The surface this binder covers is a patch of beta strands on a DUF397 domain-containing protein from Streptomyces, where nonpolar side chains mix with polar and charged ones. Every structure and every binding outcome described here is computed, and none is measured.

Target: MGLFLLQMSDDSEMILTAGRATRTDTGEVGFERIDARGNRSHFCTIAGGQIKAANARKTDDNGAERWEPQPSTGRWWAY

Starting antibody Fv: VH: QVQLQESGPGLVKPSQTLSLTCTVSAYSITGNYFWNWIRQHPGKGLEWIGYIIFEDYTSYNPSLKSRVTISRDTSKNQFSLKLSSVTAADTAVYYCARGGLRESFDSWGQGTTLTVSS VL: DIQMTQSPSSLSASVGDRVTITCRASQNVDRFLAWYQQKPGKVPKPLIYSISKLQSGVPSRFSGSGSGTDFTLTISSLQPEDVATYFCHQGLSDPETFGAGTKLELK

Heavy-chain residues carry the prefix H:, light-chain residues carry L:, and target residues have none. Numbering is sequential along each chain. Each round mutates the parent, the best design so far, and is judged against it. The first parent is the starting Fv, which has no reliably predicted position on the target.

Problem 1. Does H:Y57F/L:D30E/L:G91E leave the binder's predicted affinity intact?

Solution. No, it drops. CDR-H2 loses a hydroxyl, an acid in CDR-L1 lengthens, and CDR-L3 gains a charge. Neither design docks reliably, so no contact explains the loss.

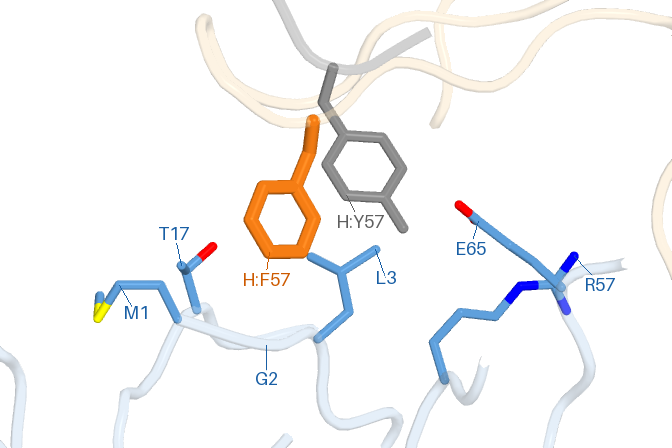
H:Y57F near L3, T17, R57 and E65, with the old side chain gray, the new one orange and target residues blue. Throughout, dashed lines are the polar contacts of just the one model drawn; the discussion ignores those that don't recur across predictions.

Problem 2. If the L:D94W variant were made, would it be expected to lose grip on the target?

Solution. Yes, its predicted grip loosens. A large aromatic ring replaces a small acid in CDR-L3, and the binder's placement remains uncertain.

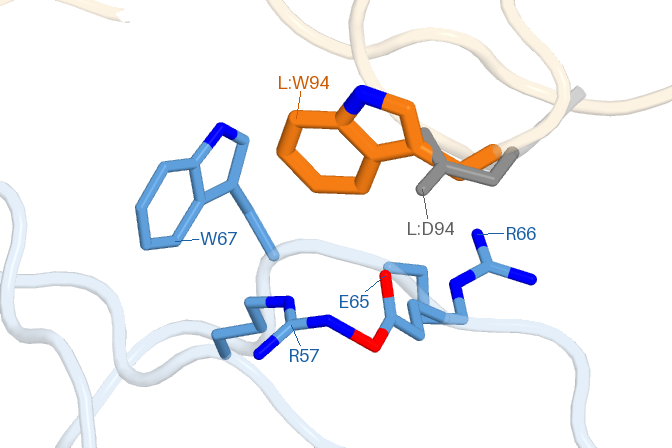
L:D94W with R57, E65, R66 and W67.

Problem 3. Is the L:R31F variant predicted to be a stronger binder?

Solution. No, a weaker one. Trading a positive charge in CDR-L1 for a nonpolar ring yields no dependable complex to interpret.

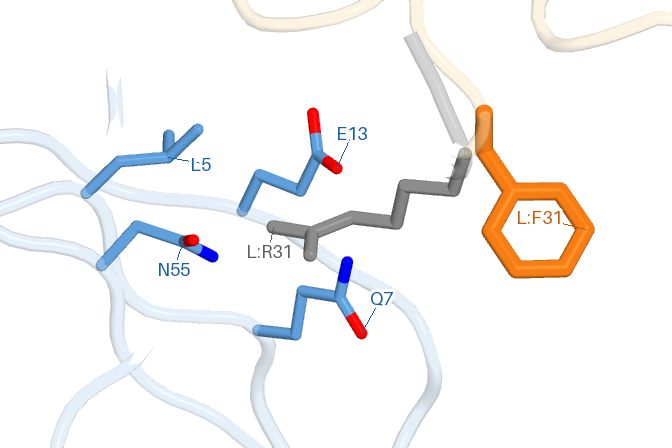
L:R31F with L5, Q7, E13 and N55.

Problem 4. Does modelled affinity survive H:Y57S/L:S93D?

Solution. No, it falls. CDR-H2 gives up a ring and CDR-L3 gains an acid, but with the binding mode unresolved, neither mutation can be singled out.

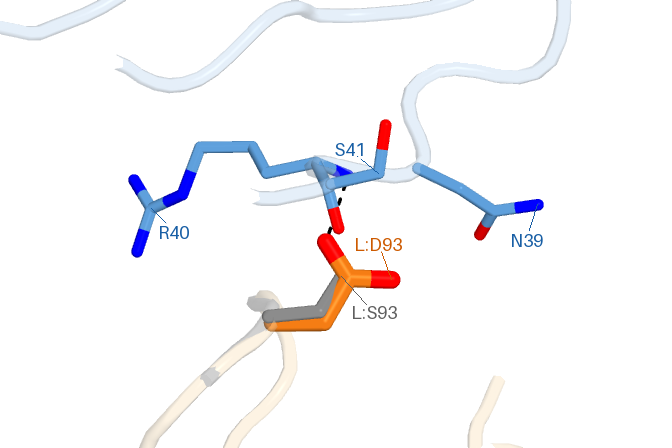
L:S93D with N39, R40 and S41, the two designs superimposed.

Problem 5. Would L:D30H/L:R31H/L:F32P loosen the computed grip?

Solution. Yes, it loosens. Three consecutive CDR-L1 residues change, removing two charges and restricting the backbone with proline. There are still no trustworthy contacts to compare.

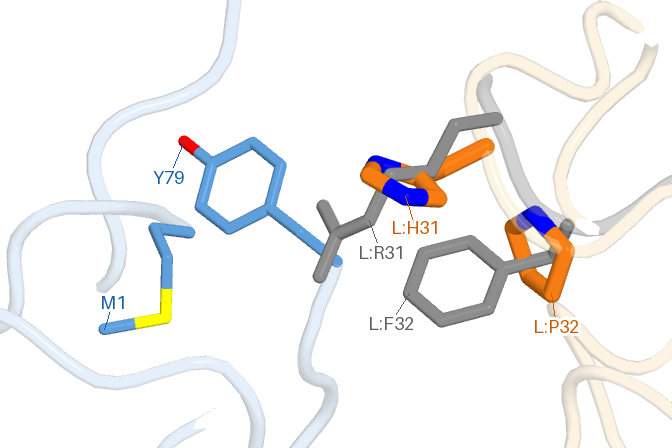
L:R31H and L:F32P with M1 and Y79, the two designs superimposed.

Problem 6. Does H:N32P/H:L101Y make a stronger binder in the model?

Solution. No, a weaker one. Proline in CDR-H1 and a bulkier residue in CDR-H3 leave the docking unsettled. The starting Fv remains the parent.

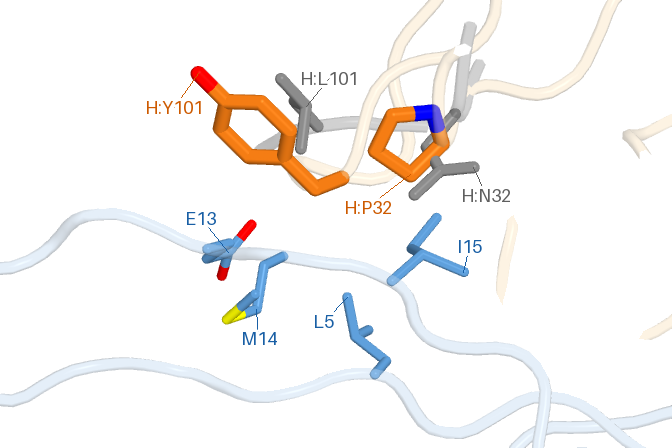
H:N32P and H:L101Y with L5, E13, M14 and I15.

Problem 7. Does H:L101G leave predicted affinity intact?

Solution. It actually increases greatly. The binder now takes a defined position, with the backbone of this CDR-H3 glycine hydrogen-bonded to E13. Glycine has no side chain and allows unusual backbone angles, so it may let the loop approach the strand more closely than leucine or tyrosine could. This variant becomes the parent.

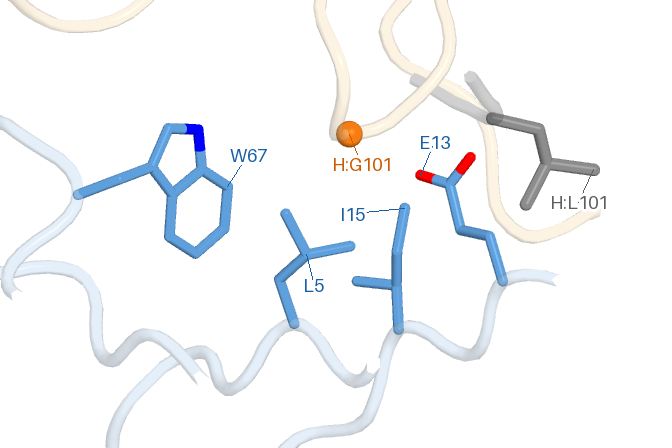
H:L101G with L5, E13, I15 and W67, the two designs superimposed.

Problem 8. If H:Y51E/L:R31H were made, would it be expected to lose grip?

Solution. Yes, the predicted grip loosens sharply. In the parent, H:Y51 of CDR-H2 grazes R57 and E65, while L:R31 hydrogen-bonds to N55. The variant no longer docks reliably. An acid near E65 could be repelled, and histidine may fall short of N55, but the two effects cannot be separated.

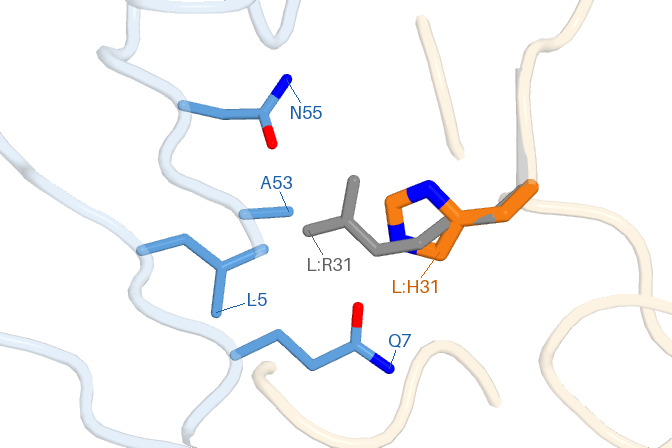
L:R31H with L5, Q7, A53 and N55, the two designs superimposed.

Problem 9. Is the L:F32W variant a stronger binder by prediction?

Solution. Yes, stronger. The CDR-L1 phenylalanine rests against L5, N55 and W67, and tryptophan keeps L5 and W67. Its broader ring may cover this nonpolar pair better. The contacts alone do not explain the gain, since the hydrogen bonds from H:Y57 to E65 and L:R31 to N55 disappear. The mutation is carried forward.

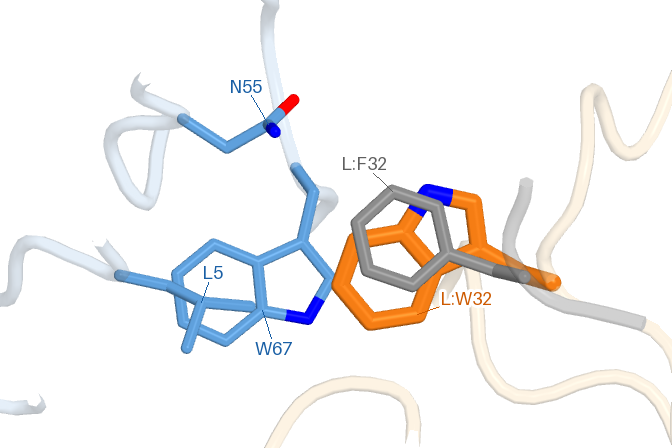
L:F32W with L5, N55 and W67.

Problem 10. Does computed affinity hold up under H:F54N/H:R102E?

Solution. No, it drops steeply. H:F54 in CDR-H2 lies against L3, I15, L16 and T17. H:R102 in CDR-H3 touches L5 and E13, and its backbone hydrogen-bonds to E13. The variant has no dependable binding mode. It both removes a well-packed ring and puts an acid beside E13, and either could be responsible.

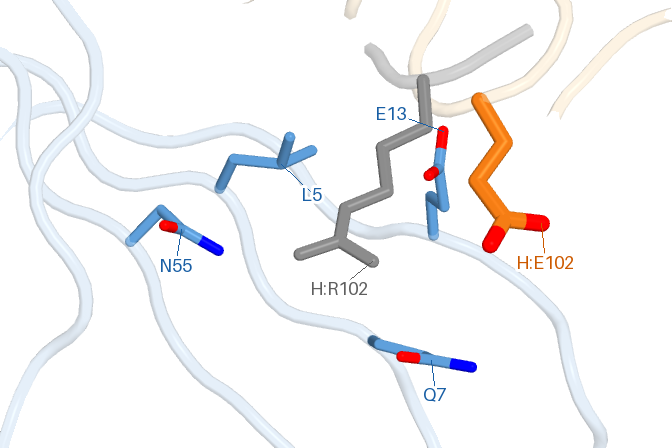
H:R102E with L5, Q7, E13 and N55, the two designs superimposed.

Problem 11. Would the H:R102L/L:D94S variant lose grip in the model?

Solution. No, its predicted grip tightens. H:L102 keeps the backbone bond to E13 and leans on Q7, so a positive charge appears unnecessary here. In CDR-L3, L:D94 forms a salt bridge with R57 but sits close to the like charge of E65. Serine gives up both, keeps the backbone pairing with E65, and adds a hydrogen bond to that residue's backbone. H:S59 also gains a bond to E65, and the L:L92 backbone one to R57, though L:K53 comes near the like-charged K52. Relief of acid repulsion may contribute, but the credit is shared. Both mutations are kept.

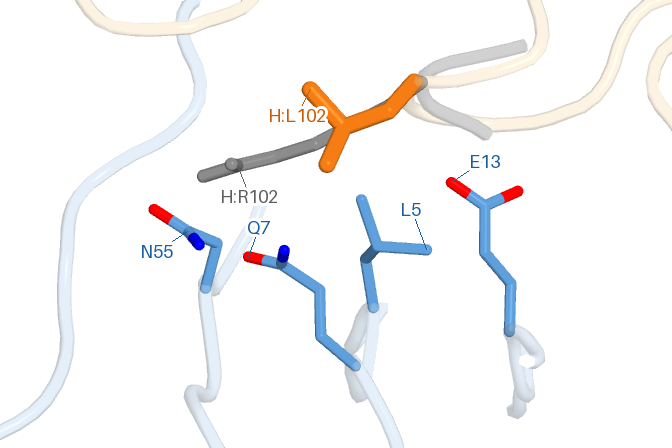
H:R102L with L5, Q7, E13 and N55.

Problem 12. Is H:I53T/H:E55T/H:F105L predicted to bind more strongly?

Solution. No, far more weakly. In CDR-H2, H:T53 retains isoleucine's contact with L3 but loses I15. H:T55 hydrogen-bonds to T17, where glutamate had no stable partner, and H:Y57 regains E65. However, H:F54 comes away from L3, L16 and T17. Position H:105 in CDR-H3 makes no lasting target contact with either side chain, so any effect there is probably indirect.

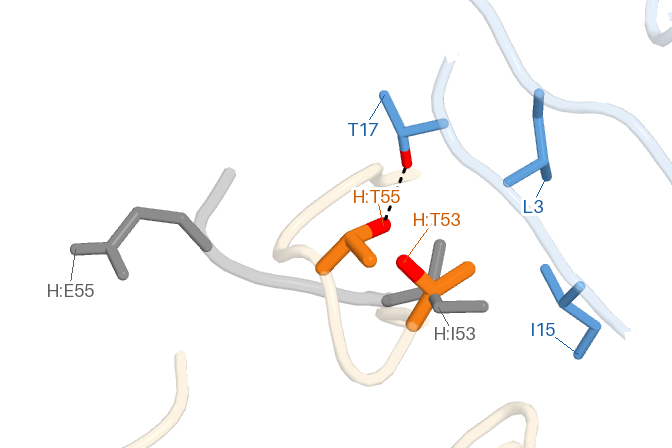
H:I53T and H:E55T with L3, I15 and T17.

Problem 13. Does H:F54N leave modelled affinity intact?

Solution. Yes, it is about the same. Asparagine exchanges the ring's packing against L3, I15, L16 and T17 for a hydrogen bond to T17. The ring thus seems dispensable, which points toward H:R102E as the trouble in round 10, although that parent differed. The current parent stays.

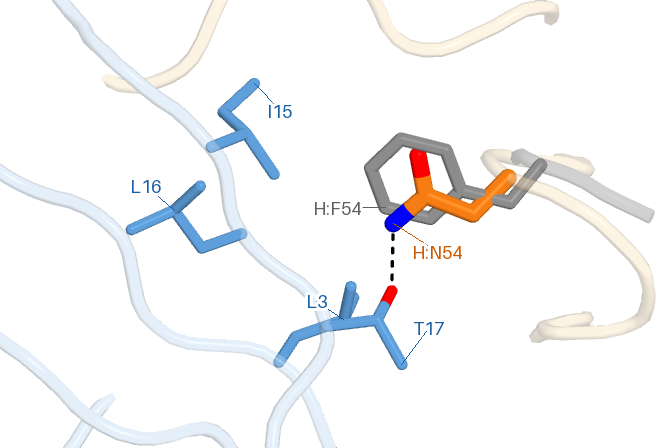
H:F54N with L3, I15, L16 and T17.

Problem 14. If H:I53T/H:F54N/H:E55T were made, would its expected grip loosen?

Solution. No, it would tighten. H:T53 holds both L3 and I15, H:N54 only brushes I15, and H:T55 hydrogen-bonds to T17. H:F34 shifts from L3 to L5 and H:Y57 bonds to E65, while H:N32 loses its packing on I15 and L:L92 its bond to R57.

Since H:F54N alone is neutral, the threonines seem to help in this setting. Their different fate in round 12 could reflect either the neighboring ring or H:F105L. All three mutations enter the parent.

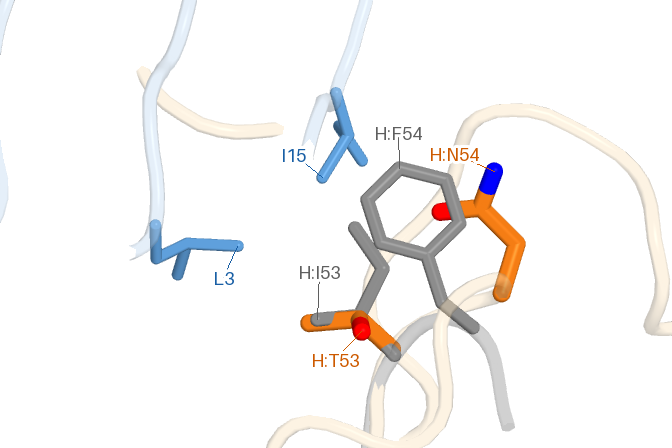
H:I53T and H:F54N with L3 and I15, the two designs superimposed.

Problem 15. Is the H:S59R/L:G91S/L:S93T variant a stronger binder in the computation?

Solution. No, a much weaker one. H:S59 in CDR-H2 hydrogen-bonds to both R57 and E65, whereas arginine makes a salt bridge with E65 alone. In CDR-L3, position L:91 still only skims R57 and W67, and L:T93 loosens serine's packing against R66. H:Y57 and L:S94 each lose a hydrogen bond to E65. Larger side chains may crowd this polar network, and a new salt bridge does not appear to compensate.

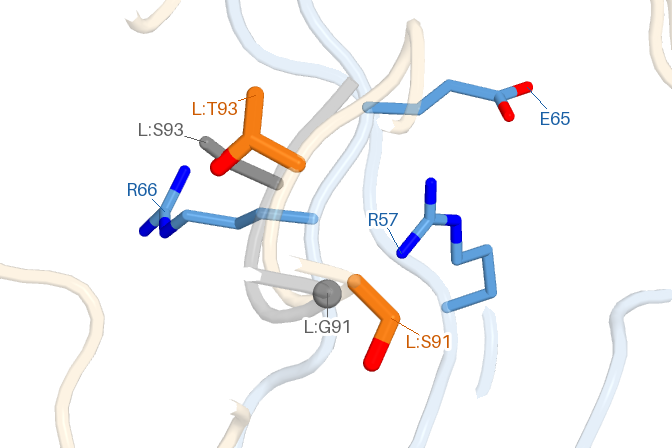
L:G91S and L:S93T with R57, E65 and R66.

Problem 16. Does H:N32M/H:L102F/L:L92H preserve predicted affinity?

Solution. No, it drops heavily. Methionine in CDR-H1 lies against M14 and I15 but loses asparagine's hydrogen bond to the I15 backbone. H:F102 spreads over L5, L6, Q7 and E13, while H:F34 and L:W32 both lose L5. In CDR-L3, L:H92 keeps the backbone pairing with W67 and adds hydrogen bonds, but lacks leucine's packing on that residue. The new contacts may displace more useful ones, though no mutation is isolated.

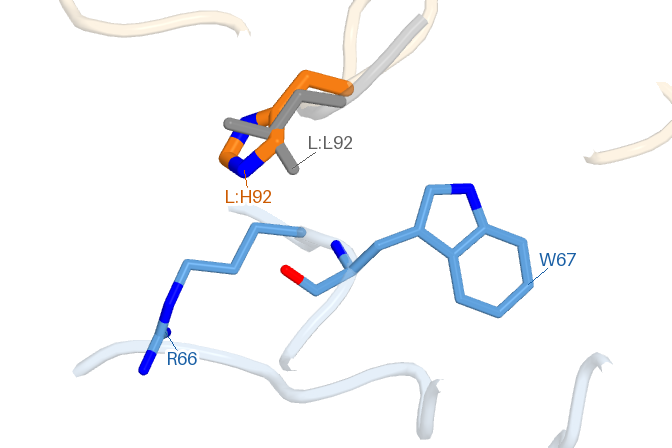
L:L92H with R66 and W67.

Problem 17. Would the H:E103K/L:G91L/L:E96Q variant be expected to lose grip?

Solution. No, its predicted grip tightens. H:E103 in CDR-H3 sits against the like charge of E13. Lysine forms a salt bridge with D11, hydrogen-bonds to the D11 backbone, and bonds to E13 through its own backbone. The framework residue L:Y49 also reaches D11, and L:W32 regains N55, though L:S94 loses one bond to E65. In CDR-L3, L:L91 only grazes W67, and position L:96 has no steady partner before or after. The charge reversal is the likeliest cause, but it is not tested alone. All three mutations are kept.

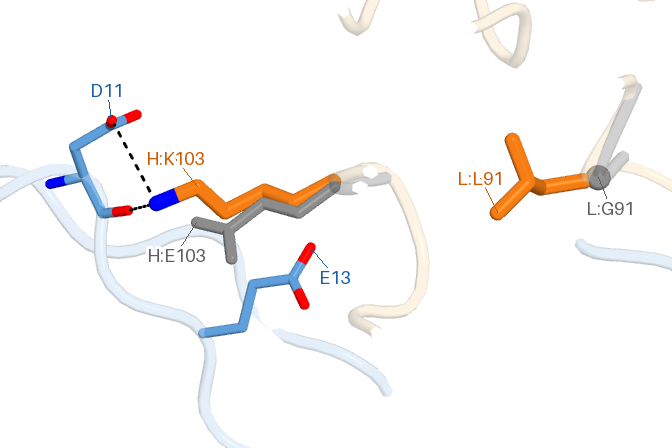
H:E103K and L:G91L with D11 and E13.

The best design overall is the round 17 variant, which has a confidently modelled interface and is predicted to bind far better than the start.

Final design: VH: QVQLQESGPGLVKPSQTLSLTCTVSAYSITGNYFWNWIRQHPGKGLEWIGYITNTDYTSYNPSLKSRVTISRDTSKNQFSLKLSSVTAADTAVYYCARGGGLKSFDSWGQGTTLTVSS VL: DIQMTQSPSSLSASVGDRVTITCRASQNVDRWLAWYQQKPGKVPKPLIYSISKLQSGVPSRFSGSGSGTDFTLTISSLQPEDVATYFCHQLLSSPQTFGAGTKLELK

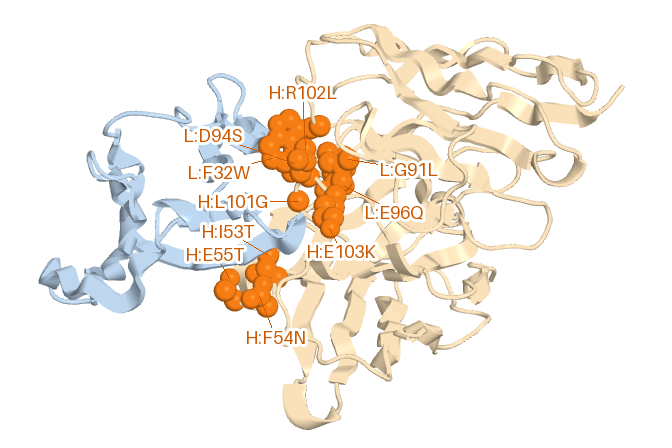
The whole final complex, with the target pale blue, the binder pale orange, and side chains that differ from the start as orange spheres.

On this target, the predictions favor a CDR-H3 that meets E13 through its backbone. Glycine at H:101 is the clearest single gain, accompanied by leucine at H:102 against Q7 and lysine at H:103 facing the acidic D11 and E13.

The nonpolar L5, I15 and W67 suit aromatic cover from H:F34 and L:W32, with L:L92 packing on W67 and pairing with its backbone. Around L3, I15 and T17, compact polar residues do well: threonines at H:53 and H:55 flanking H:N54, and H:N32 bonding to the I15 backbone. The oppositely charged R57 and E65 are best served, among the variants tried, by small neutral serines at H:59, L:93 and L:94.

The predictions argue against bulk at H:101 and, more tentatively because the mutations come in groups, against acids beside E13 or E65, larger residues at H:59 and L:93, and extra contacts that cost the packing on L5 and W67.